The target was a haloacid dehalogenase-like hydrolase.

Target sequence: MQALAAMPASVAAAVRIVLTDIDDTLTTDGRLPADAYAALERLDAAGIQVVPITGRPAGWCDHIARMWPVRAVVGENGAFYYAYDRAARRMKAHYWADAQARAASRARLDAIRDRVLREVPGAAVASDQDYRVADLAIDFCEDVPALPDAAVSRIVDIFQEAGAQAKVSSIHVNGWFGDYDKLTMTRTLFERELGLDIDQALPHCLFIGDSPNDEPMFAFFPVSVGVANIQALLHRLAHRPAYVAERHGGGGFVEMAERLLKARADTPQS

Starting minibinder sequence: SASDFAEFLRRFGRGEVTEEEIRRMRDLERERWPEWFAYFFERARGSSDPDGDPARLFRAFLAFRRFAVELARRERR

Computed backbone of the complex, before any changes:
């Protein structure tokens, strides 16, 4: 793992697609800073496509796909992507599972929710749950007082005992049914909307994230950046990001954007 | 060294390595990942022959990382 500033200009200049978490990567302390949003605009103006990849709900992702200067968004940990075609004025949506399968999974997730609320004091359903189409989000420290690690582990166990997948973010335990993750849907997005085999595109992709839940993405993307938040968590990672920013959250995202933009200005694209 | 790793990658690309060799080289590659990616990428980018040694080594490097990550994931189960 090296400092972001040490990324070779040739590596930075080859990046065409930025894949980013939202929470604690674009945001700082739960808010999207103006400089981070401006960095999204600057990347877009330079022809670098940005794809947020998030555990956040479909309702948020509809807004992001329409109004942010992004190519597409992967939401609910890979349950879907949204890609808004501004020229055609059309939302392209693709779901891992059809509506009938999602409704059946919802019934099973409702049973898990009831068990979690009964067995894990202080846990709550995330306040954004009504905007979700596929997963269940259990809040352990966004709108509730932070729960201890043992309680978070118990929430994970309850999902897994019911045969669901579970992922711990900085604020929620997200659970779902279906053999997908962020990378599965990202690959689908590349094939369907970009016409790209992601494996052949790897030298042109940058992933940026903040925490141990991004480890599969750090491992998969050879050009990867951790925002400064990752440094306190390195002991929990088998696969570290290739580079680390000096600033946390959205400030780290701005650093990454500036590195890419500088390299493109210094290395003409042909 | 990057030249020693390049020789391993040529053998890896031919299926001529053991899992024990893969584990040893995984631990070494993990420590040197950013430097070795830049090394192999720059050489492949500078090559005009997609079937030449630099291009083959870069593809083998990416394939090796993917295999090593999957092996480590299975070992943690």
């Amino acid at each position: 793992m090296q400092a972001l500033a040490a990324m070779p200009a040739s590596v930075a200049a080859a990046v065409r697609i930025v894949l980013t978490d939202i929470d604690d990567t674009l945001t700082t302390d739960g808010r999207l800073p103006a400089d981070a949003y401006a960095a999204l605009e600057r990347l877009d103006a330079a022809g670098i496509q940005v794809v947020p990849i998030t555990g956040r709900p479909a309702g948020w992702c509809d807004h992001i796909a329409r109004m942010w200067p992004v190519r597409a968004v992967v939401g609910e940990n890979g349950a879907f992507y949204y890609a808004y075609d501004r020229a055609a004025r059309r939302m392209k949506a693709h779901y891992w599972a059809d509506a009938q399968a999602r409704a059946a999974s919802r019934a099973r997730l409702d049973a898990i929710r009831d068990r979690v609320l009964r067995e894990v004091p202080g846990a709550a359903v995330a306040s954004d749950q009504d905007y979700r189409v596929a997963d269940l989000a259990i809040d352990f420290c966004e709108d509730v007082p932070a729960l201890p690690d043992a309680a978070v582990s118990r929430i994970v166990d309850i999902f897994q005992e019911a045969g669901a997948q579970a992922k711990v973010s900085s604020i929620h335990v997200n659970g779902w049914f279906g053999d997908y993750d962020k990378l599965t849907m990202t690959r689908t997005l590349f094939e369907r909307e970009l016409g790209l085999d992601i494996d052949q595109a790897l030298p042109h992709c940058l992933f940026i994230g903040d925490s141990p839940n991004d480890e599969p993405m750090f491992a998969f993307f050879p050009v990867s950046v951790g925002v400064a938040n990752i440094q306190a968590l390195l002991h929990r990672l088998a696969h570290r990001p290739a580079y680390v920013a000096e600033r946390h959250g959205g400030g780290g995202f701005v650093e990454m954007a500036e590195r890419l933009l500088k390299a493109r200005a210094d290395t003409p694209q042909s | 060294s990057a030249s020693d790793f390049a020789e391993f990658l040529r053998r890896f690309g031919r299926g001529e390595v053991t899992e024990e060799e893969i584990r040893r080289m995984r631990d070494l590659e993990r420590e040197r990942w950013p430097e070795w990616f830049a090394y192999f990428f720059e050489r492949a980018r500078g090559s005009s022959d997609p079937d030449g040694d630099p291009a083959r080594l870069f593809r083998a490097f990416l394939a090796f990382r993917r295999f090593a990550v999957e092996l480590a994931r299975r070992e943690r189960r």

Nothing was tested experimentally, and all structures and effects on binding were predictions of a model.

## Tyrosine at position 37

With tyrosine in place of Phe37, in binder helix 3, the variant outperformed the starting design in silico and became the baseline. Both rings lay against target Val11, Pro222 and Val223, so the contacts did not explain the benefit of the added hydroxyl.

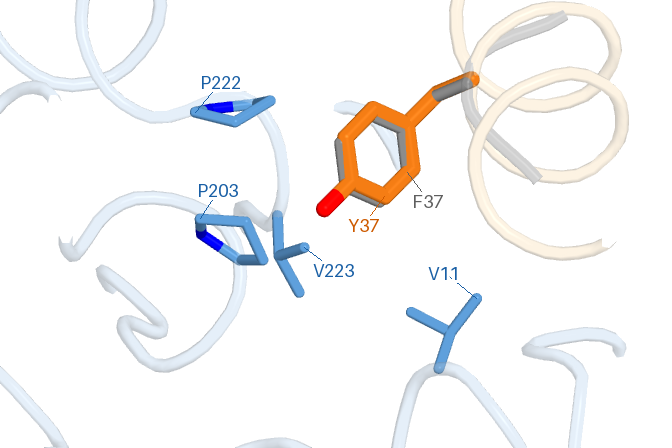
Tyrosine (orange) in place of Phe37 (gray), with target Val11, Pro203, Pro222 and Val223 (blue). The close-ups each come from a single predicted structure, whose polar contacts are dashed; the description keeps to bonds found in a majority of the models.

## Tyrosine at position 38

Tyrosine in place of Ala38, also in helix 3, made the design far less likely to bind, by the model. Alanine had only grazed target Pro8 and Val11, and the variant could not be placed reliably. There may have been too little room for a ring.

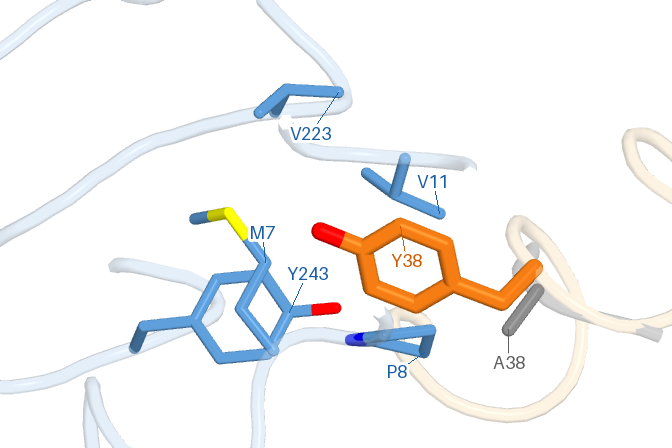
Tyrosine in place of Ala38, overlaid on the baseline pose near target Pro8 and Val11.

## Methionine at position 65

A variant with methionine in place of Arg65, in binder helix 4, greatly underperformed the baseline in silico. Arginine had donated hydrogen bonds to the target backbone at Phe218 and Ala219. Methionine's side chain lacks a donor, which may explain why no dependable binding arrangement emerged.

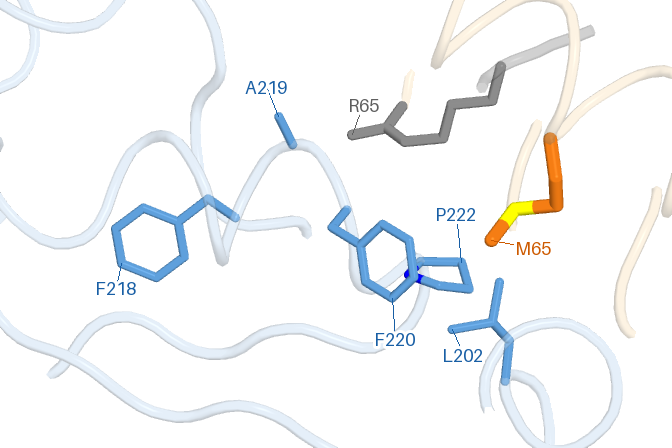
Methionine in place of Arg65, overlaid on the baseline pose near target Phe218 and Ala219.

## Leucine at position 37

The model rated binding far less likely with leucine in place of the binder's Tyr37. Tyrosine had covered target Val11, Pro222 and Val223, whereas the variant's placement was uncertain. Hydrophobicity alone seemed insufficient without a broad, flat ring.

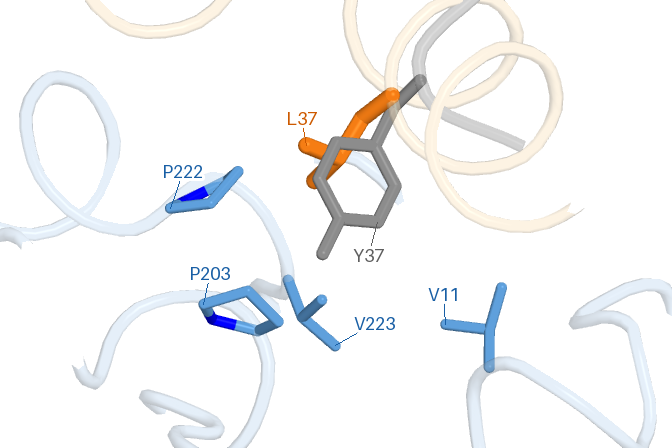
Leucine in place of Tyr37, superposed on the baseline pose beside target Val11, Pro222 and Val223.

## Serine at position 58

Serine in place of Phe58, in binder helix 4, underperformed the baseline by a wide margin in silico. Phenylalanine had rested on target Pro203, and the variant yielded no convincing complex. Aromatic rings pack well against proline, a contact that small, polar serine probably could not replace.

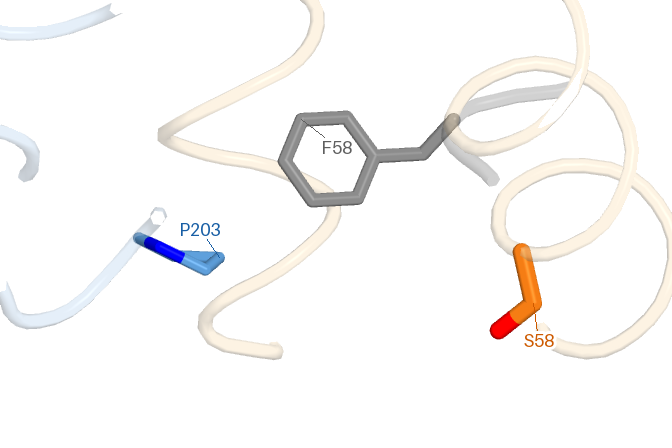
Serine in place of Phe58, superposed on the baseline pose beside target Pro203.

## Phenylalanine at position 65

With phenylalanine in place of Arg65, the design was less likely to bind than the baseline, by the model. The ring packed against target Pro222, but arginine's backbone hydrogen bonds disappeared, and binder Trp33 lost its contacts with target Pro222 and Ala242. The new packing apparently did not offset these losses.

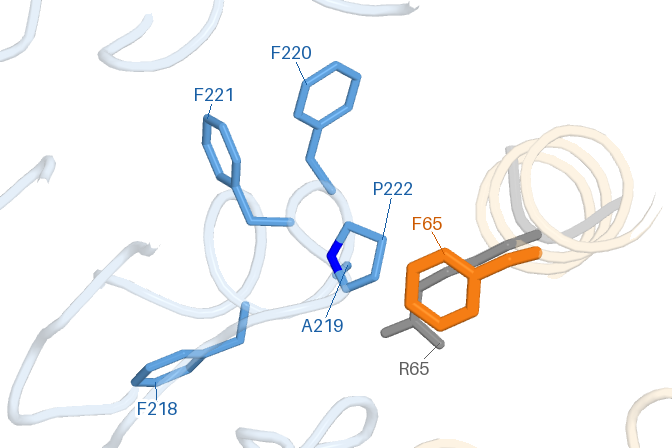
Phenylalanine in place of Arg65, with target residues Phe218 to Pro222.

## Tyrosine at position 65

Tyrosine in place of the binder's Arg65 severely underperformed the baseline in silico. The complex was too uncertain for new contacts to be assigned. A hydroxyl on a rigid ring presumably could not reproduce arginine's hydrogen bonding to the target backbone.

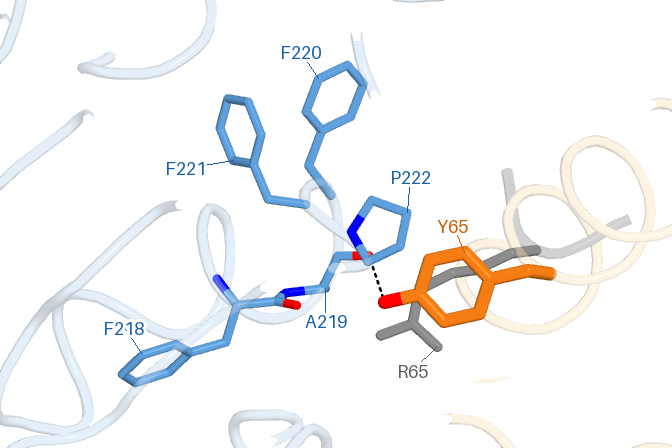
Tyrosine in place of Arg65, with target residues Phe218 to Pro222.

## Isoleucine at position 30

Isoleucine in place of Arg30, in a binder loop, made binding more likely, by the model, and joined Tyr37 in the baseline. Arginine had hydrogen-bonded to the backbone of target Ala238, while isoleucine made no persistent target contact.

Elsewhere, binder Arg65 gained hydrogen bonds to the backbone of target Phe220 and Phe221. Binder Trp33 lost its packing against target Pro222 and Ala242, and binder Arg66 came near the like-charged target Arg187. The benefit may therefore have been indirect, with better engagement of Arg65 outweighing these costs.

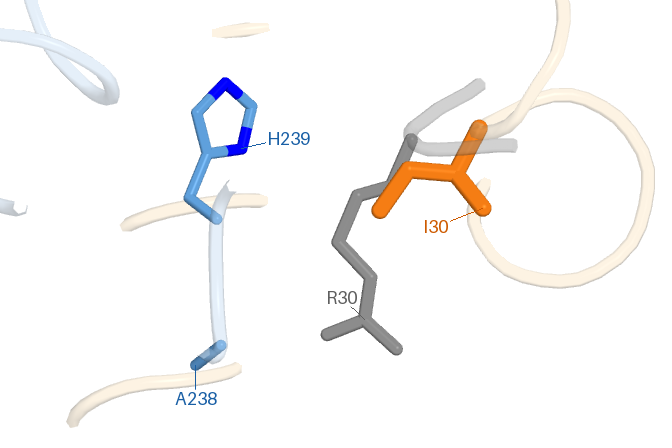
Isoleucine in place of Arg30, with target Ala238 and His239.

## Valine at position 37

The variant carrying valine in place of Tyr37 greatly underperformed the new baseline in silico. It had no well-defined position on the target. Short, branched valine probably could not span target Val11, Pro222 and Val223 as the ring had, and it is also less suited to a helix.

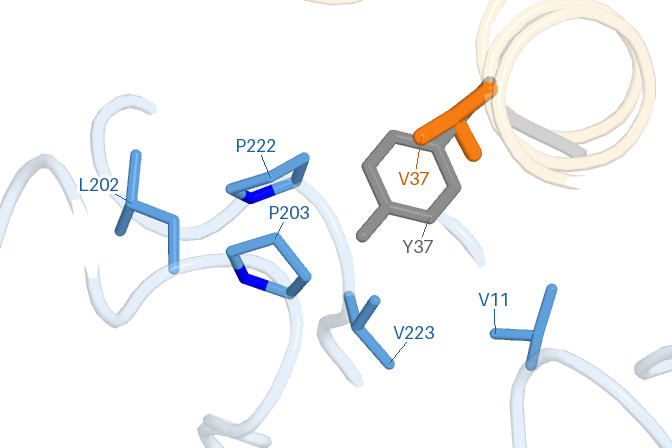
Valine in place of Tyr37, laid onto the baseline pose near target Val11, Pro222 and Val223.

## Isoleucine at position 66

By the model, binding became much less likely with isoleucine in place of Arg66, in binder helix 4. Arginine had formed a salt bridge with target Asp199 despite lying near target Arg187, and the variant could not be positioned with confidence. Losing the bridge plausibly cost more than any relief of repulsion returned.

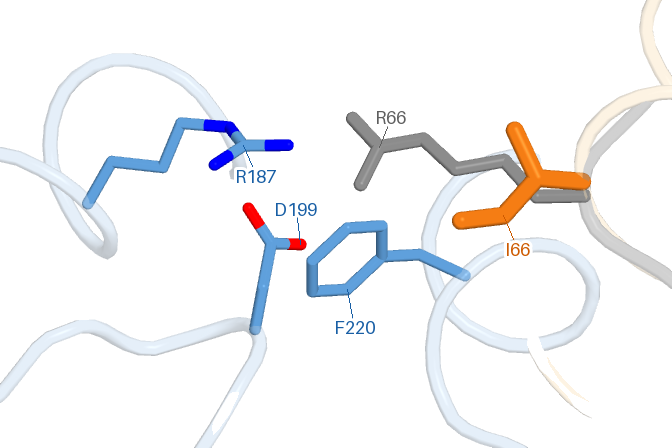
Isoleucine in place of Arg66, laid onto the baseline pose near target Arg187 and Asp199.

## Glutamine at position 42

Glutamine in place of Glu42, in binder helix 3, underperformed the baseline heavily in silico. Glutamate had touched target Ser10 and hydrogen-bonded to it, while the variant gave no reliable complex. Because the side chains are similar in size, the result suggested that the charged carboxylate, a stronger acceptor than an amide, mattered.

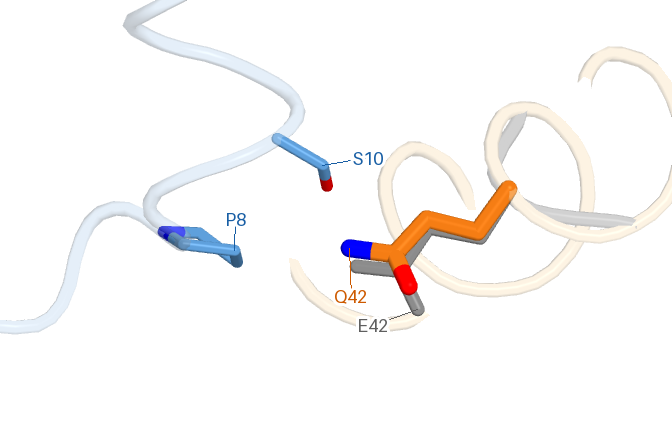
Glutamine in place of Glu42, overlaid on the baseline pose near target Pro8 and Ser10.

## Lysine at position 37

Lysine in place of the binder's Tyr37 left the design far less likely to bind, by the model. Its contacts could not be established. A flexible, charged side chain was probably a poor match for the nonpolar target patch that tyrosine had covered.

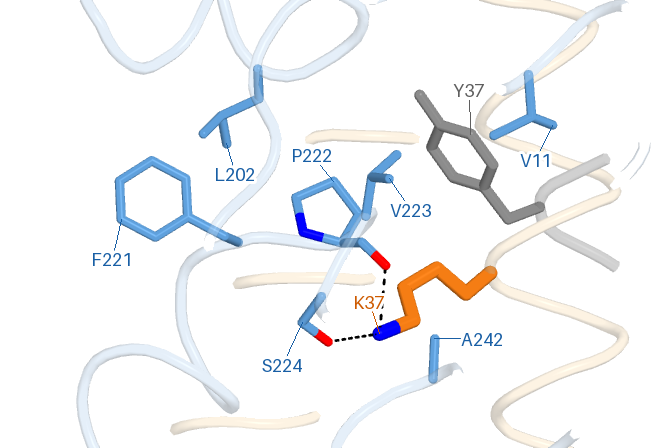
Lysine in place of Tyr37, with target residues including Val11, Pro222 and Val223.

## Aspartate at position 31

With aspartate in place of Glu31, in a binder loop, the variant outperformed the baseline in silico, and the substitution was kept. Glutamate had brushed target Met1 and Arg240, and the shorter aspartate, of equal charge, brushed only Met1. Such marginal contacts did not account for the gain.

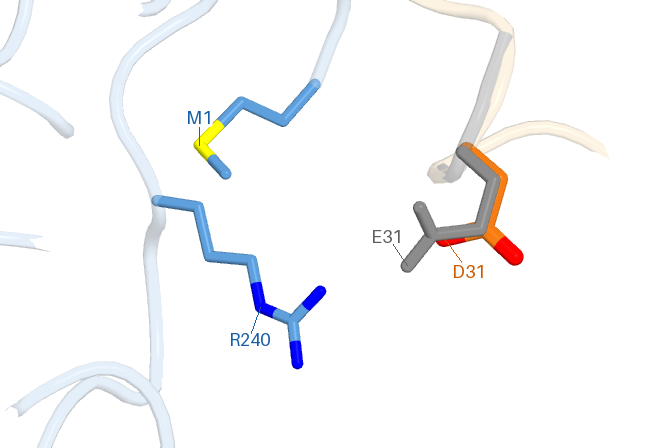
Aspartate in place of Glu31, with target Met1 and Arg240.

## Lysine at position 65

In silico, lysine in place of the binder's Arg65 underperformed the updated baseline. Arginine had hydrogen-bonded to the target backbone from Phe218 through Phe221 and leaned on Pro222, whereas lysine retained only the bond to Ala219. Positive charge alone appeared unable to replace the broad array of donors on arginine's guanidinium group.

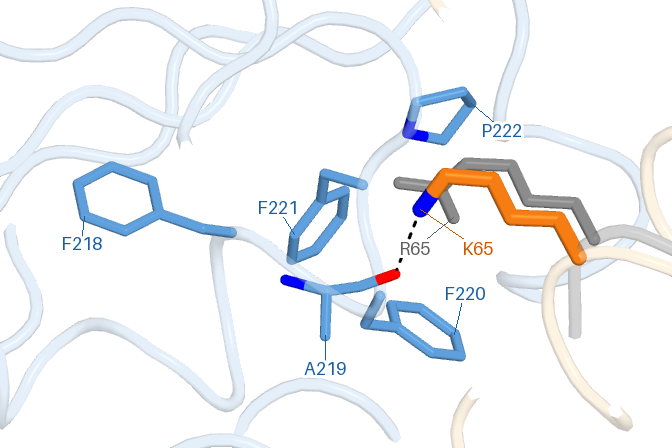
Lysine in place of Arg65, with target residues Phe218 to Pro222.

## The resulting design

The best design combined Ile30, Asp31 and Tyr37, and far outperformed the starting design in silico.

Final sequence: SASDFAEFLRRFGRGEVTEEEIRRMRDLEIDRWPEWYAYFFERARGSSDPDGDPARLFRAFLAFRRFAVELARRERR

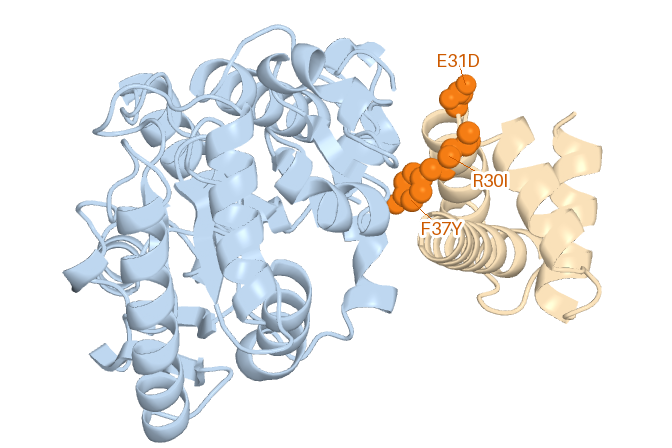
The final complex, with the target pale blue, the binder pale orange and the substituted side chains as orange spheres.

The predictions favored an interface carried by binder helices 3 and 4, with aromatic side chains over the target's nonpolar surface. Position 37 called for a ring, preferably tyrosine, against target Val11, Pro222 and Val223, and Phe58 suited target Pro203. The favored polar contacts were Arg65 along the target backbone from Phe218 to Phe221, Arg66 with target Asp199, and Glu42 with target Ser10. The confidently modelled final interface also included packing by binder Pro34, Phe41, Leu62 and Val69, and a salt bridge from binder Arg76 to target Glu215, although these positions were never varied.

In the binder loop, the model preferred isoleucine at 30 and aspartate at 31, despite their having little direct contact with the target. The changes it disfavored were an aliphatic or charged residue at 37, a bulky ring at 38, a small polar residue at 58, the neutral replacements at 42 and 66, and every alternative tried for Arg65, even lysine.